Substitutions in an antibody Fv modelled against a bacterial cytoplasmic protein

The target was a bacterial cytoplasmic protein, or possibly one domain of it: MSTQKYALFAFNGDPMCFIHVLLNGIEFKEKGHEVQIIMEGSATKLVRDLNGEGSTPSHTMYRKAREMGLIAGACKACSNQMGVLEDVKEQEIPFRDEMHGHPSIPQFREEGWEVITF

The starting Fv, numbered sequentially along each chain, was: VH: QVQLVESGGGVVRPGRSLRLSCAASGFDVSKGEQNWVRQAPGKGLEWVAYIRGRKSKKYYRDSVKGRFTISRDDSKNTLYLQMNSLRTEDTAVYYCARKGFNYDYRTNTISLVEVWGLGTTVTVSS VL: DIVMTQSPLSLSVTPGEPASISCRSSQSVQDILGFSWLDWYLQKPGHSPQLLIYLADLRASGVPDRFSGSGSGTEYTLKISRVEAEDVGVYYCMQRVTLPRTFGQGTKLEIK

Predicted starting complex, target first:
Amino acid sequence: MSTQKYALFAFNGDPMCFIHVLLNGIEFKEKGHEVQIIMEGSATKLVRDLNGEGSTPSHTMYRKAREMGLIAGACKACSNQMGVLEDVKEQEIPFRDEMHGHPSIPQFREEGWEVITF
Amino acid sequence: QVQLVESGGGVVRPGRSLRLSCAASGFDVSKGEQNWVRQAPGKGLEWVAYIRGRKSKKYYRDSVKGRFTISRDDSKNTLYLQMNSLRTEDTAVYYCARKGFNYDYRTNTISLVEVWGLGTTVTVSS
Amino acid sequence: DIVMTQSPLSLSVTPGEPASISCRSSQSVQDILGFSWLDWYLQKPGHSPQLLIYLADLRASGVPDRFSGSGSGTEYTLKISRVEAEDVGVYYCMQRVTLPRTFGQGTKLEIK
């Protein structure tokens, strides 16, 4: 099976939706693929809300994904709107703002990423 | 280059206080997670405390809770351990350690990075 | 507190030969999703500890691929496929699934 590059865009801030981004990201990585999870829209708030130790399953899975290096970017404009700019900086997650303050899906495609939105 | 340098160790009598410092360079101490870990002479490693997040969430092992306070000063980029009511069993080399992430712009990869200082010695004896 | 027990406490290895260190926990170090929060450290003589393996099987940056970790539940293993002189020191496992974080008692590795 050839190695692929997957960019998983998380837009929805509902933890029930986001856990699927994490599950698929972890599985793609475990199968030897390159994976980037991009925090977008209301999901940027989860950078703050899921940061913790010894908490819910969502907290634990977020922490695992972070340590695997999967949380690879956050929308700067959305992080500002959700009041989580400092949380993103504190966690050392790079901002993406190349498209009027937002991540550019066309740029990911040009760089060879398969893009999946959630 | 990420670096941690501990200082403030010394010899004190039981019941006294010491304040350990851990000067950080190459990263912002307000980011990530910082730990104190100690090692008694000839013994293994023992986790003492950590601090994380910009709201400075703090956690301690039970044997030091109420006596030790972990803190940081963002303006000096320095982590502290205030140690009060010291006991002989607190005698150890104290290490500070940082868990963080490095973004490699060239490869667009994020990796976990853990850096330890060289340690500072605390001796509590009568 | 979760008690971490290592075996052996000491081993002496001929250079180029494999080595294996076991770590057993008093209760599971897997979270409710099955992820193992178990790390391995090496403390070389006269140095501070350094992370080797995290999350049971992920190598830290700069760690040679002769080091590998495995295990589940309460039993974990660090393997060195070919021991080199620079691998001398004390190896510790550490769990961080529950507070307080706890280390094993250490395994001293020496060269024959």
């Amino acid at each position: 099976m050839s190695t692929q590059k997957y960019a998983l865009f998380a837009f929805n801030g509902d933890p029930m939706c986001f856990i699927h981004v994490l599950l698929n990201g972890i599985e793609f990585k475990e199968k030897g693929h390159e994976v980037q999870i991009i925090m977008e829209g209301s999901a940027t708030k989860l950078v703050r809300d899921l940061n913790g130790e010894g908490s819910t399953p969502s907290h634990t899975m977020y922490r695992k994904a972070r340590e695997m290096g999967l949380i690879a970017g956050a929308c700067k404009a959305c992080s500002n709107q959700m009041g989580v700019l400092e949380d993103v900086k504190e966690q050392e997650i790079p901002f993406r703002d190349e498209m009027h303050g937002h991540p550019s899906i066309p740029q990911f495609r040009e760089e060879g990423w398969e893009v999946i939105t959630f | 280059q990420v670096q941690l340098v501990e200082s403030g160790g010394g010899v004190v009598r039981p019941g006294r206080s010491l304040r350990l410092s851990c000067a950080a360079s190459g990263f912002d101490v307000s980011k990530g997670e910082q730990n104190w870990v100690r090692q008694a002479p000839g013994k293994g490693l023992e986790w003492v405390a950590y601090i994380r997040g910009r709201k400075s969430k703090k956690y301690y092992r039970d044997s030091v809770k109420g006596r030790f306070t972990i803190s940081r000063d963002d303006s000096k980029n320095t982590l502290y351990l205030q140690m009060n009511s010291l006991r002989t069993e607190d005698t150890a080399v104290y290490y500070c350690a940082r868990k963080g992430f490095n973004y490699d712009y060239r490869t667009n990869t994020i990796s976990l990075v853990e850096v330890w200082g060289l340690g500072t010695t605390v001796t509590v004896s009568s | 507190d979760i008690v971490m027990t290592q075996s052996p406490l000491s081993l002496s290895v001929t250079p180029g030969e494999p080595a294996s260190i076991s770590c057993r926990s008093s209760q599971s170090v897997q979270d409710i999703l099955g992820f193992s929060w178990l790390d391995w450290y090496l403390q070389k003589p006269g140095h501070s500890p350094q992370l080797l393996i995290y999350l049971a099987d992920l190598r830290a940056s700069g760690v040679p691929d002769r080091f590998s970790g495995s295990g589940s539940g309460t039993e974990y293993t660090l393997k060195i496929s070919r021991v080199e002189a620079e691998d001398v020191g004390v190896y510790y496992c550490m769990q961080r699934v529950t507070l307080p974080r706890t280390f094993g008692q250490g395994t001293k590795l020496e060269i024959k």

All structures and binding outcomes described here were computed, not measured.

The first design carried light-chain F35N+L55N. F35 in CDR-L1 had rested against target I26, M61 and K64, and L55 in CDR-L2 against target K64 and E67. Predicted binding was roughly preserved, and the starting Fv remained the baseline. Light-chain N35 hydrogen-bonded to target K64, and light-chain N55 to target E67, so new polar contacts may have offset the lost hydrophobic packing.

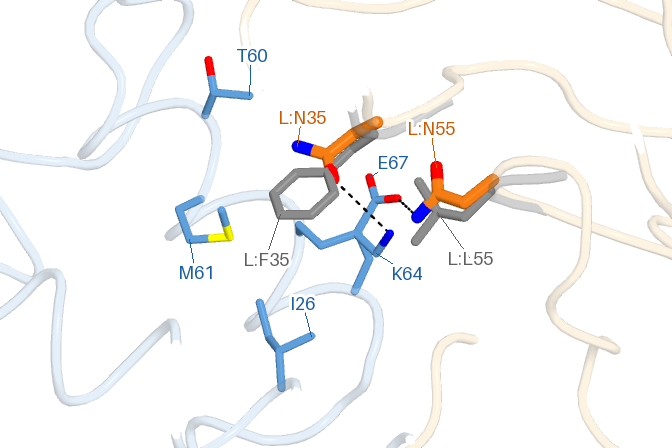
Light-chain F35N+L55N with target I26, M61, K64 and E67, showing old side chains in gray, new ones in orange and target residues in blue. Each close-up shows one of several predicted models, with close polar atoms joined by dashes; some don't hold up in repeat predictions, and the text doesn't count them.

Heavy-chain K31A+K99R changed a CDR-H1 lysine that lay against target K89 and E90, and a CDR-H3 lysine that grazed target E67. Predicted affinity was greatly raised, and this design became the baseline. Heavy-chain A31 packed against target E90 and E92. Heavy-chain R99 made no lasting contact, while L112 of the same chain gained one with target E67. Removing a positive charge beside target K89 may have helped, although neither substitution was tested alone.

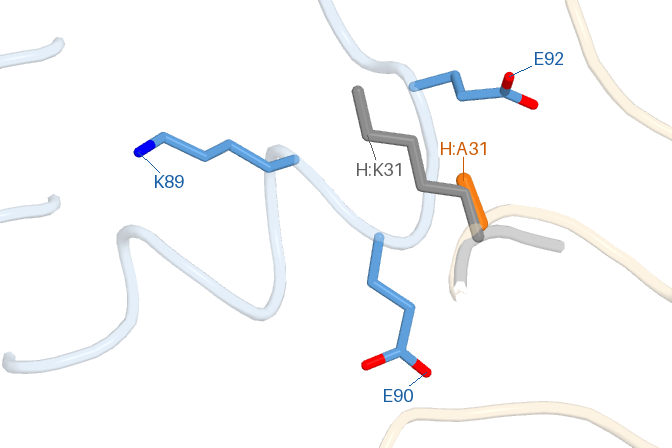
Heavy-chain K31A with target K89, E90 and E92.

Heavy-chain R98Y+F101H altered CDR-H3, where R98 formed a salt bridge with target E92. Heavy-chain F101 lay against target R66 and E67 and hydrogen-bonded to E92 through its backbone. In the model, the pair left the Fv worse at binding and was dropped. The tyrosine hydrogen-bonded to target E92, and the histidine added a bond to the backbone of target R66 but did not pack against E67. That glutamate also lost heavy-chain L112 and gained a salt bridge with heavy-chain R99. The new polar contacts apparently did not make up for the original charge pair and packing.

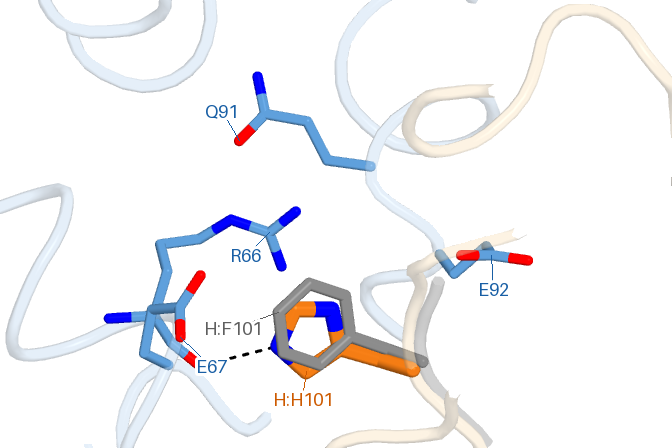
Heavy-chain F101H with target R66, E67, Q91 and E92.

In heavy-chain G100A + light-chain Y54L, the CDR-H3 glycine had only brushed target E92, whereas the framework tyrosine had packed against target E67 and hydrogen-bonded to its backbone. For predicted binding, the combination was strongly detrimental. The alanine added no appreciable contact, the leucine scarcely reached target E67, and light-chain I32 lost target P57. Either removal of the tyrosine's bond or restriction of the loop at the glycine could have been responsible.

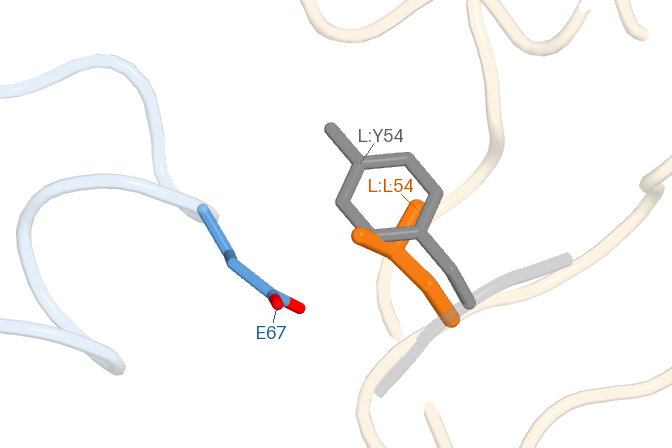
Light-chain Y54L with target E67.

Heavy-chain R98Q+G100A paired the same glycine substitution with replacement of the arginine that bridged to target E92. Predicted binding was severely impaired. No reliable bound structure emerged, so the new contacts could not be read. Glutamine cannot supply the charge for a salt bridge, but the alanine may also have contributed.

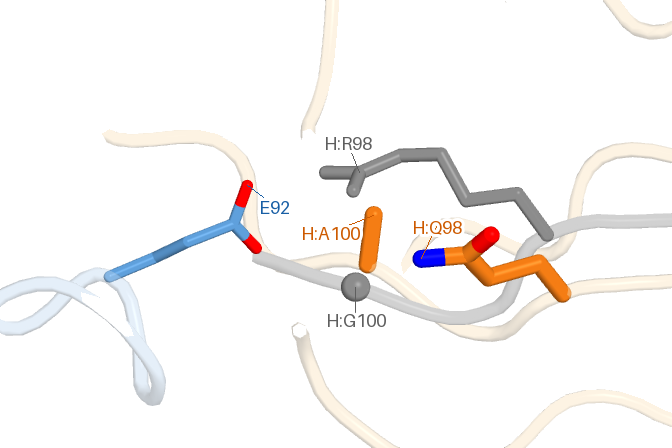
Heavy-chain R98Q+G100A with target E92.

The next design was heavy-chain R52Y + light-chain L55D. In the baseline, the CDR-H2 arginine hydrogen-bonded to target N51 and the leucine touched target K64. Computed affinity was sharply lowered, and the Fv could not be placed with confidence. Both substitutions made the binder more negative near target glutamates, E53 and E67, which offered a tentative explanation.

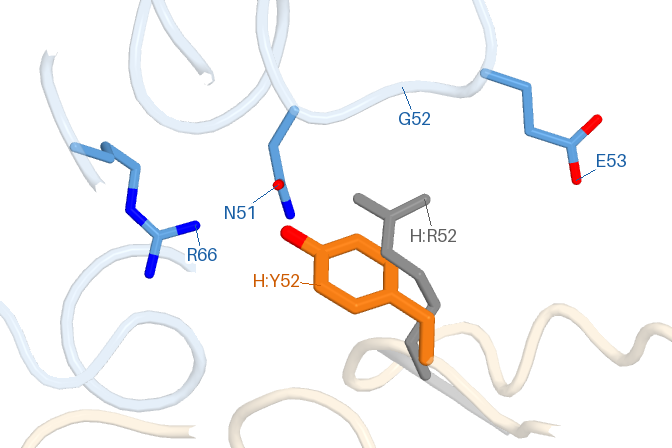
Heavy-chain R52Y, laid onto the baseline pose, with target N51, G52, E53 and R66.

Light-chain D31H+Y54N replaced a CDR-L1 aspartate lying against target T60 and the tyrosine bonded to the backbone of target E67. In the model, this left the Fv much worse at binding. The histidine hydrogen-bonded to target T60, which light-chain F35 now also touched, and the asparagine bonded to target E67. However, E67 lost its packing with the tyrosine and heavy-chain L112, and light-chain I32 lost target P57. As with light-chain Y54L, a smaller side chain seemed a poor stand-in for the aromatic ring.

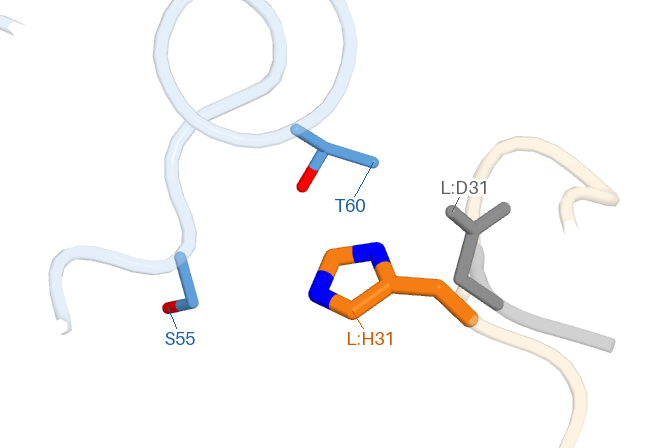
Light-chain D31H with target S55 and T60.

Heavy-chain S30V+R98G changed a CDR-H1 serine in marginal contact with target E90 and the arginine paired with target E92. The pair was predicted to be highly detrimental to binding. The valine packed against target E90, but the glycine made no stable contact. Heavy-chain A31 lost target E92, and heavy-chain G32 and R54 lost backbone hydrogen bonds to target E90. Despite a new salt bridge from heavy-chain R99 to target E67, removing the arginine may have loosened the hold on this acidic patch.

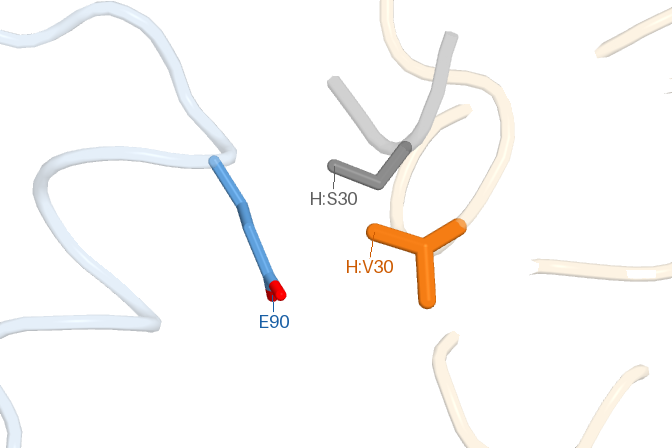
Heavy-chain S30V with target E90.

Heavy-chain G100N + light-chain D31Q revisited the glycine near target E92 and the aspartate against target T60. Modelled binding was greatly impaired, with no dependable pose to explain it. This was the third steep fall involving heavy-chain G100, suggesting that the loop needed glycine's small size or backbone freedom, though a second substitution was present each time.

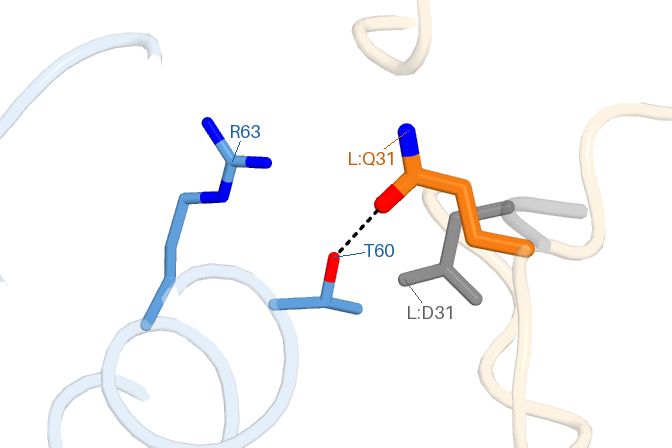
Light-chain D31Q with target T60 and R63.

Heavy-chain K57E+F101L reversed the charge of a CDR-H2 lysine that skimmed target E53 and replaced the ring lying on target R66 and E67. Relative to the baseline, predicted affinity was lowered. The leucine kept the backbone bond to target E92 but not the ring's packing. Heavy-chain E57 and E33 both lay close to target E53, and heavy-chain R52 approached target R66. Lost packing and like-charge repulsion were both plausible causes.

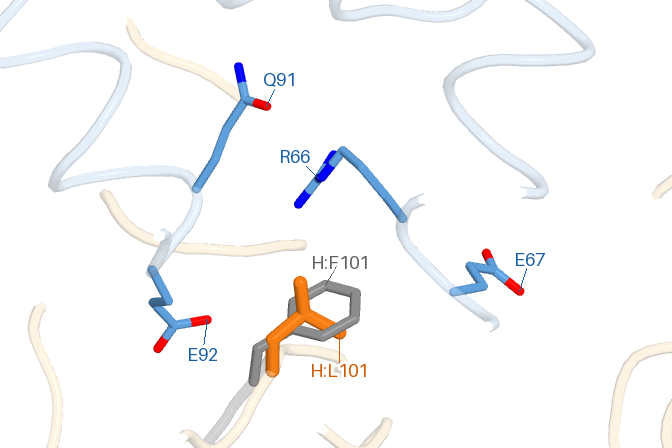
Heavy-chain F101L with target R66, E67, Q91 and E92.

In heavy-chain A31G + light-chain L55Y, the alanine had contacted target E90 and E92, and the leucine target K64. The model indicated a far poorer binder and gave no trustworthy arrangement of the complex. Loss of the methyl group or crowding by the tyrosine might have mattered, but there were no contacts to distinguish them.

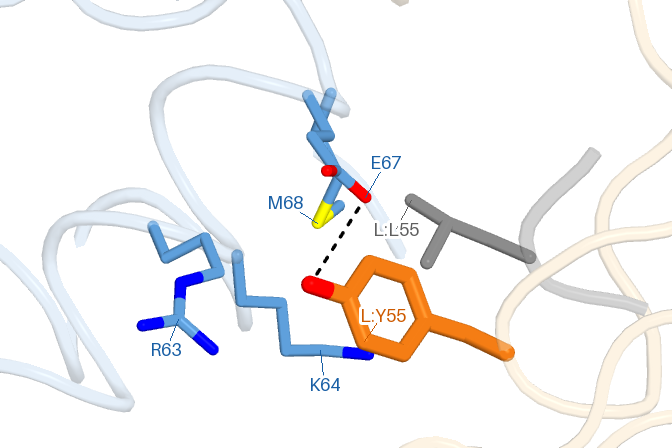
Light-chain L55Y with target R63, K64, E67 and M68.

Heavy-chain F27K + light-chain F35Q replaced two phenylalanines, the first in CDR-H1 at the edge of target E92 and the second against target M61 and K64. The computed effect on binding was detrimental. The lysine formed a salt bridge with target E92, and the glutamine hydrogen-bonded to target K64 but left M61. Heavy-chain A31 lost target E92, heavy-chain G32 lost its backbone bond to target E90, and light-chain L55 lost target K64. Disturbing these neighbours probably cost more than the new bonds returned.

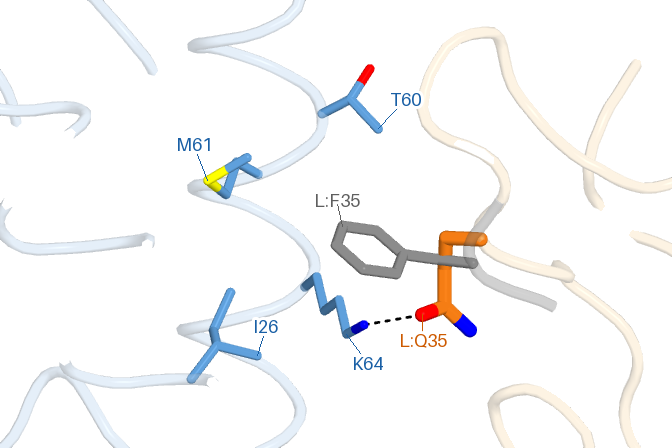
Light-chain F35Q with target I26, T60, M61 and K64.

Heavy-chain N108R + light-chain L99F changed a CDR-H3 asparagine whose backbone bonded to target Q36 and a CDR-L3 leucine with no consistent target contact. Predicted binding was improved, and both substitutions joined the baseline. The arginine kept the backbone bond and formed a salt bridge with target E111, although it also came near the like charge of target R96. Because the phenylalanine made no stable contact, the salt bridge was the likelier cause, but an indirect effect could not be excluded.

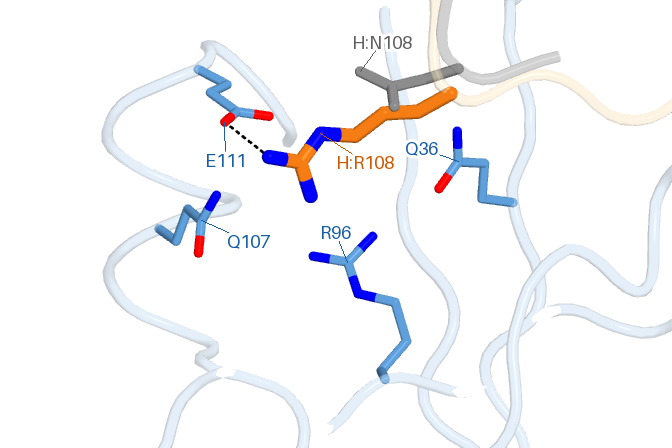
Heavy-chain N108R with target Q36, R96, Q107 and E111.

Heavy-chain I110V + light-chain L33V shortened two aliphatic side chains. The CDR-H3 isoleucine had rested on target G69 and A72, and the CDR-L1 leucine on target P57, T60 and M61. Relative to the baseline, predicted affinity was raised, and the pair was kept. Heavy-chain V110 packed against target A72 and P94, light-chain V33 retained the leucine's partners, and heavy-chain R108 gained a hydrogen bond to target Q107. The smaller side chains may have let the loops settle more snugly, though their effects were not separated.

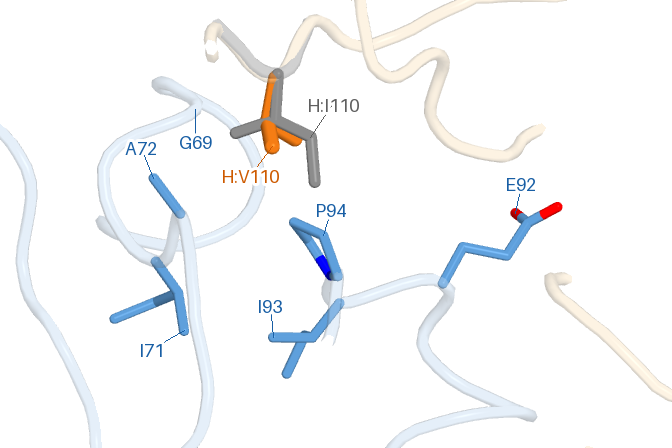
Heavy-chain I110V with target G69, A72 and P94.

The best design overall combined heavy-chain K31A+K99R+N108R+I110V with light-chain L33V+L99F. It had a confidently modelled interface and was predicted to bind far better than the starting Fv.

Its sequence was: VH: QVQLVESGGGVVRPGRSLRLSCAASGFDVSAGEQNWVRQAPGKGLEWVAYIRGRKSKKYYRDSVKGRFTISRDDSKNTLYLQMNSLRTEDTAVYYCARRGFNYDYRTRTVSLVEVWGLGTTVTVSS VL: DIVMTQSPLSLSVTPGEPASISCRSSQSVQDIVGFSWLDWYLQKPGHSPQLLIYLADLRASGVPDRFSGSGSGTEYTLKISRVEAEDVGVYYCMQRVTFPRTFGQGTKLEIK

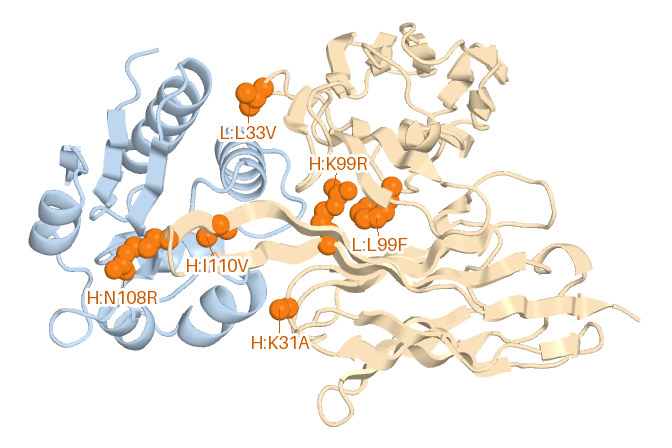
The whole final complex, with the target in pale blue, the binder in pale orange and the side chains that differ from the start as orange spheres.

Taken together, the predictions favored arginines facing the target's acidic residues: heavy-chain R98 at target E92, heavy-chain R108 at target E111 and heavy-chain R52 at target E53. Heavy-chain R54 at target D87 and E90, and light-chain R96 at target E67, followed this pattern but were never varied. Around target E67, the model preferred the aromatic rings of heavy-chain F101 and light-chain Y54. It favored small residues near target E90 and E92, namely heavy-chain A31 and G100. Compact hydrophobic side chains suited the remaining patches, with heavy-chain V110 against target A72 and P94, and light-chain V33 against target P57 and M61.

The predictions disfavored designs that replaced heavy-chain R98, G100 or F101 or light-chain Y54, or that added negative charge near target E53 or E67. New hydrogen bonds gained at the expense of existing packing brought no predicted improvement. Because every substitution was made as part of a pair, these preferences at single positions remained inferences.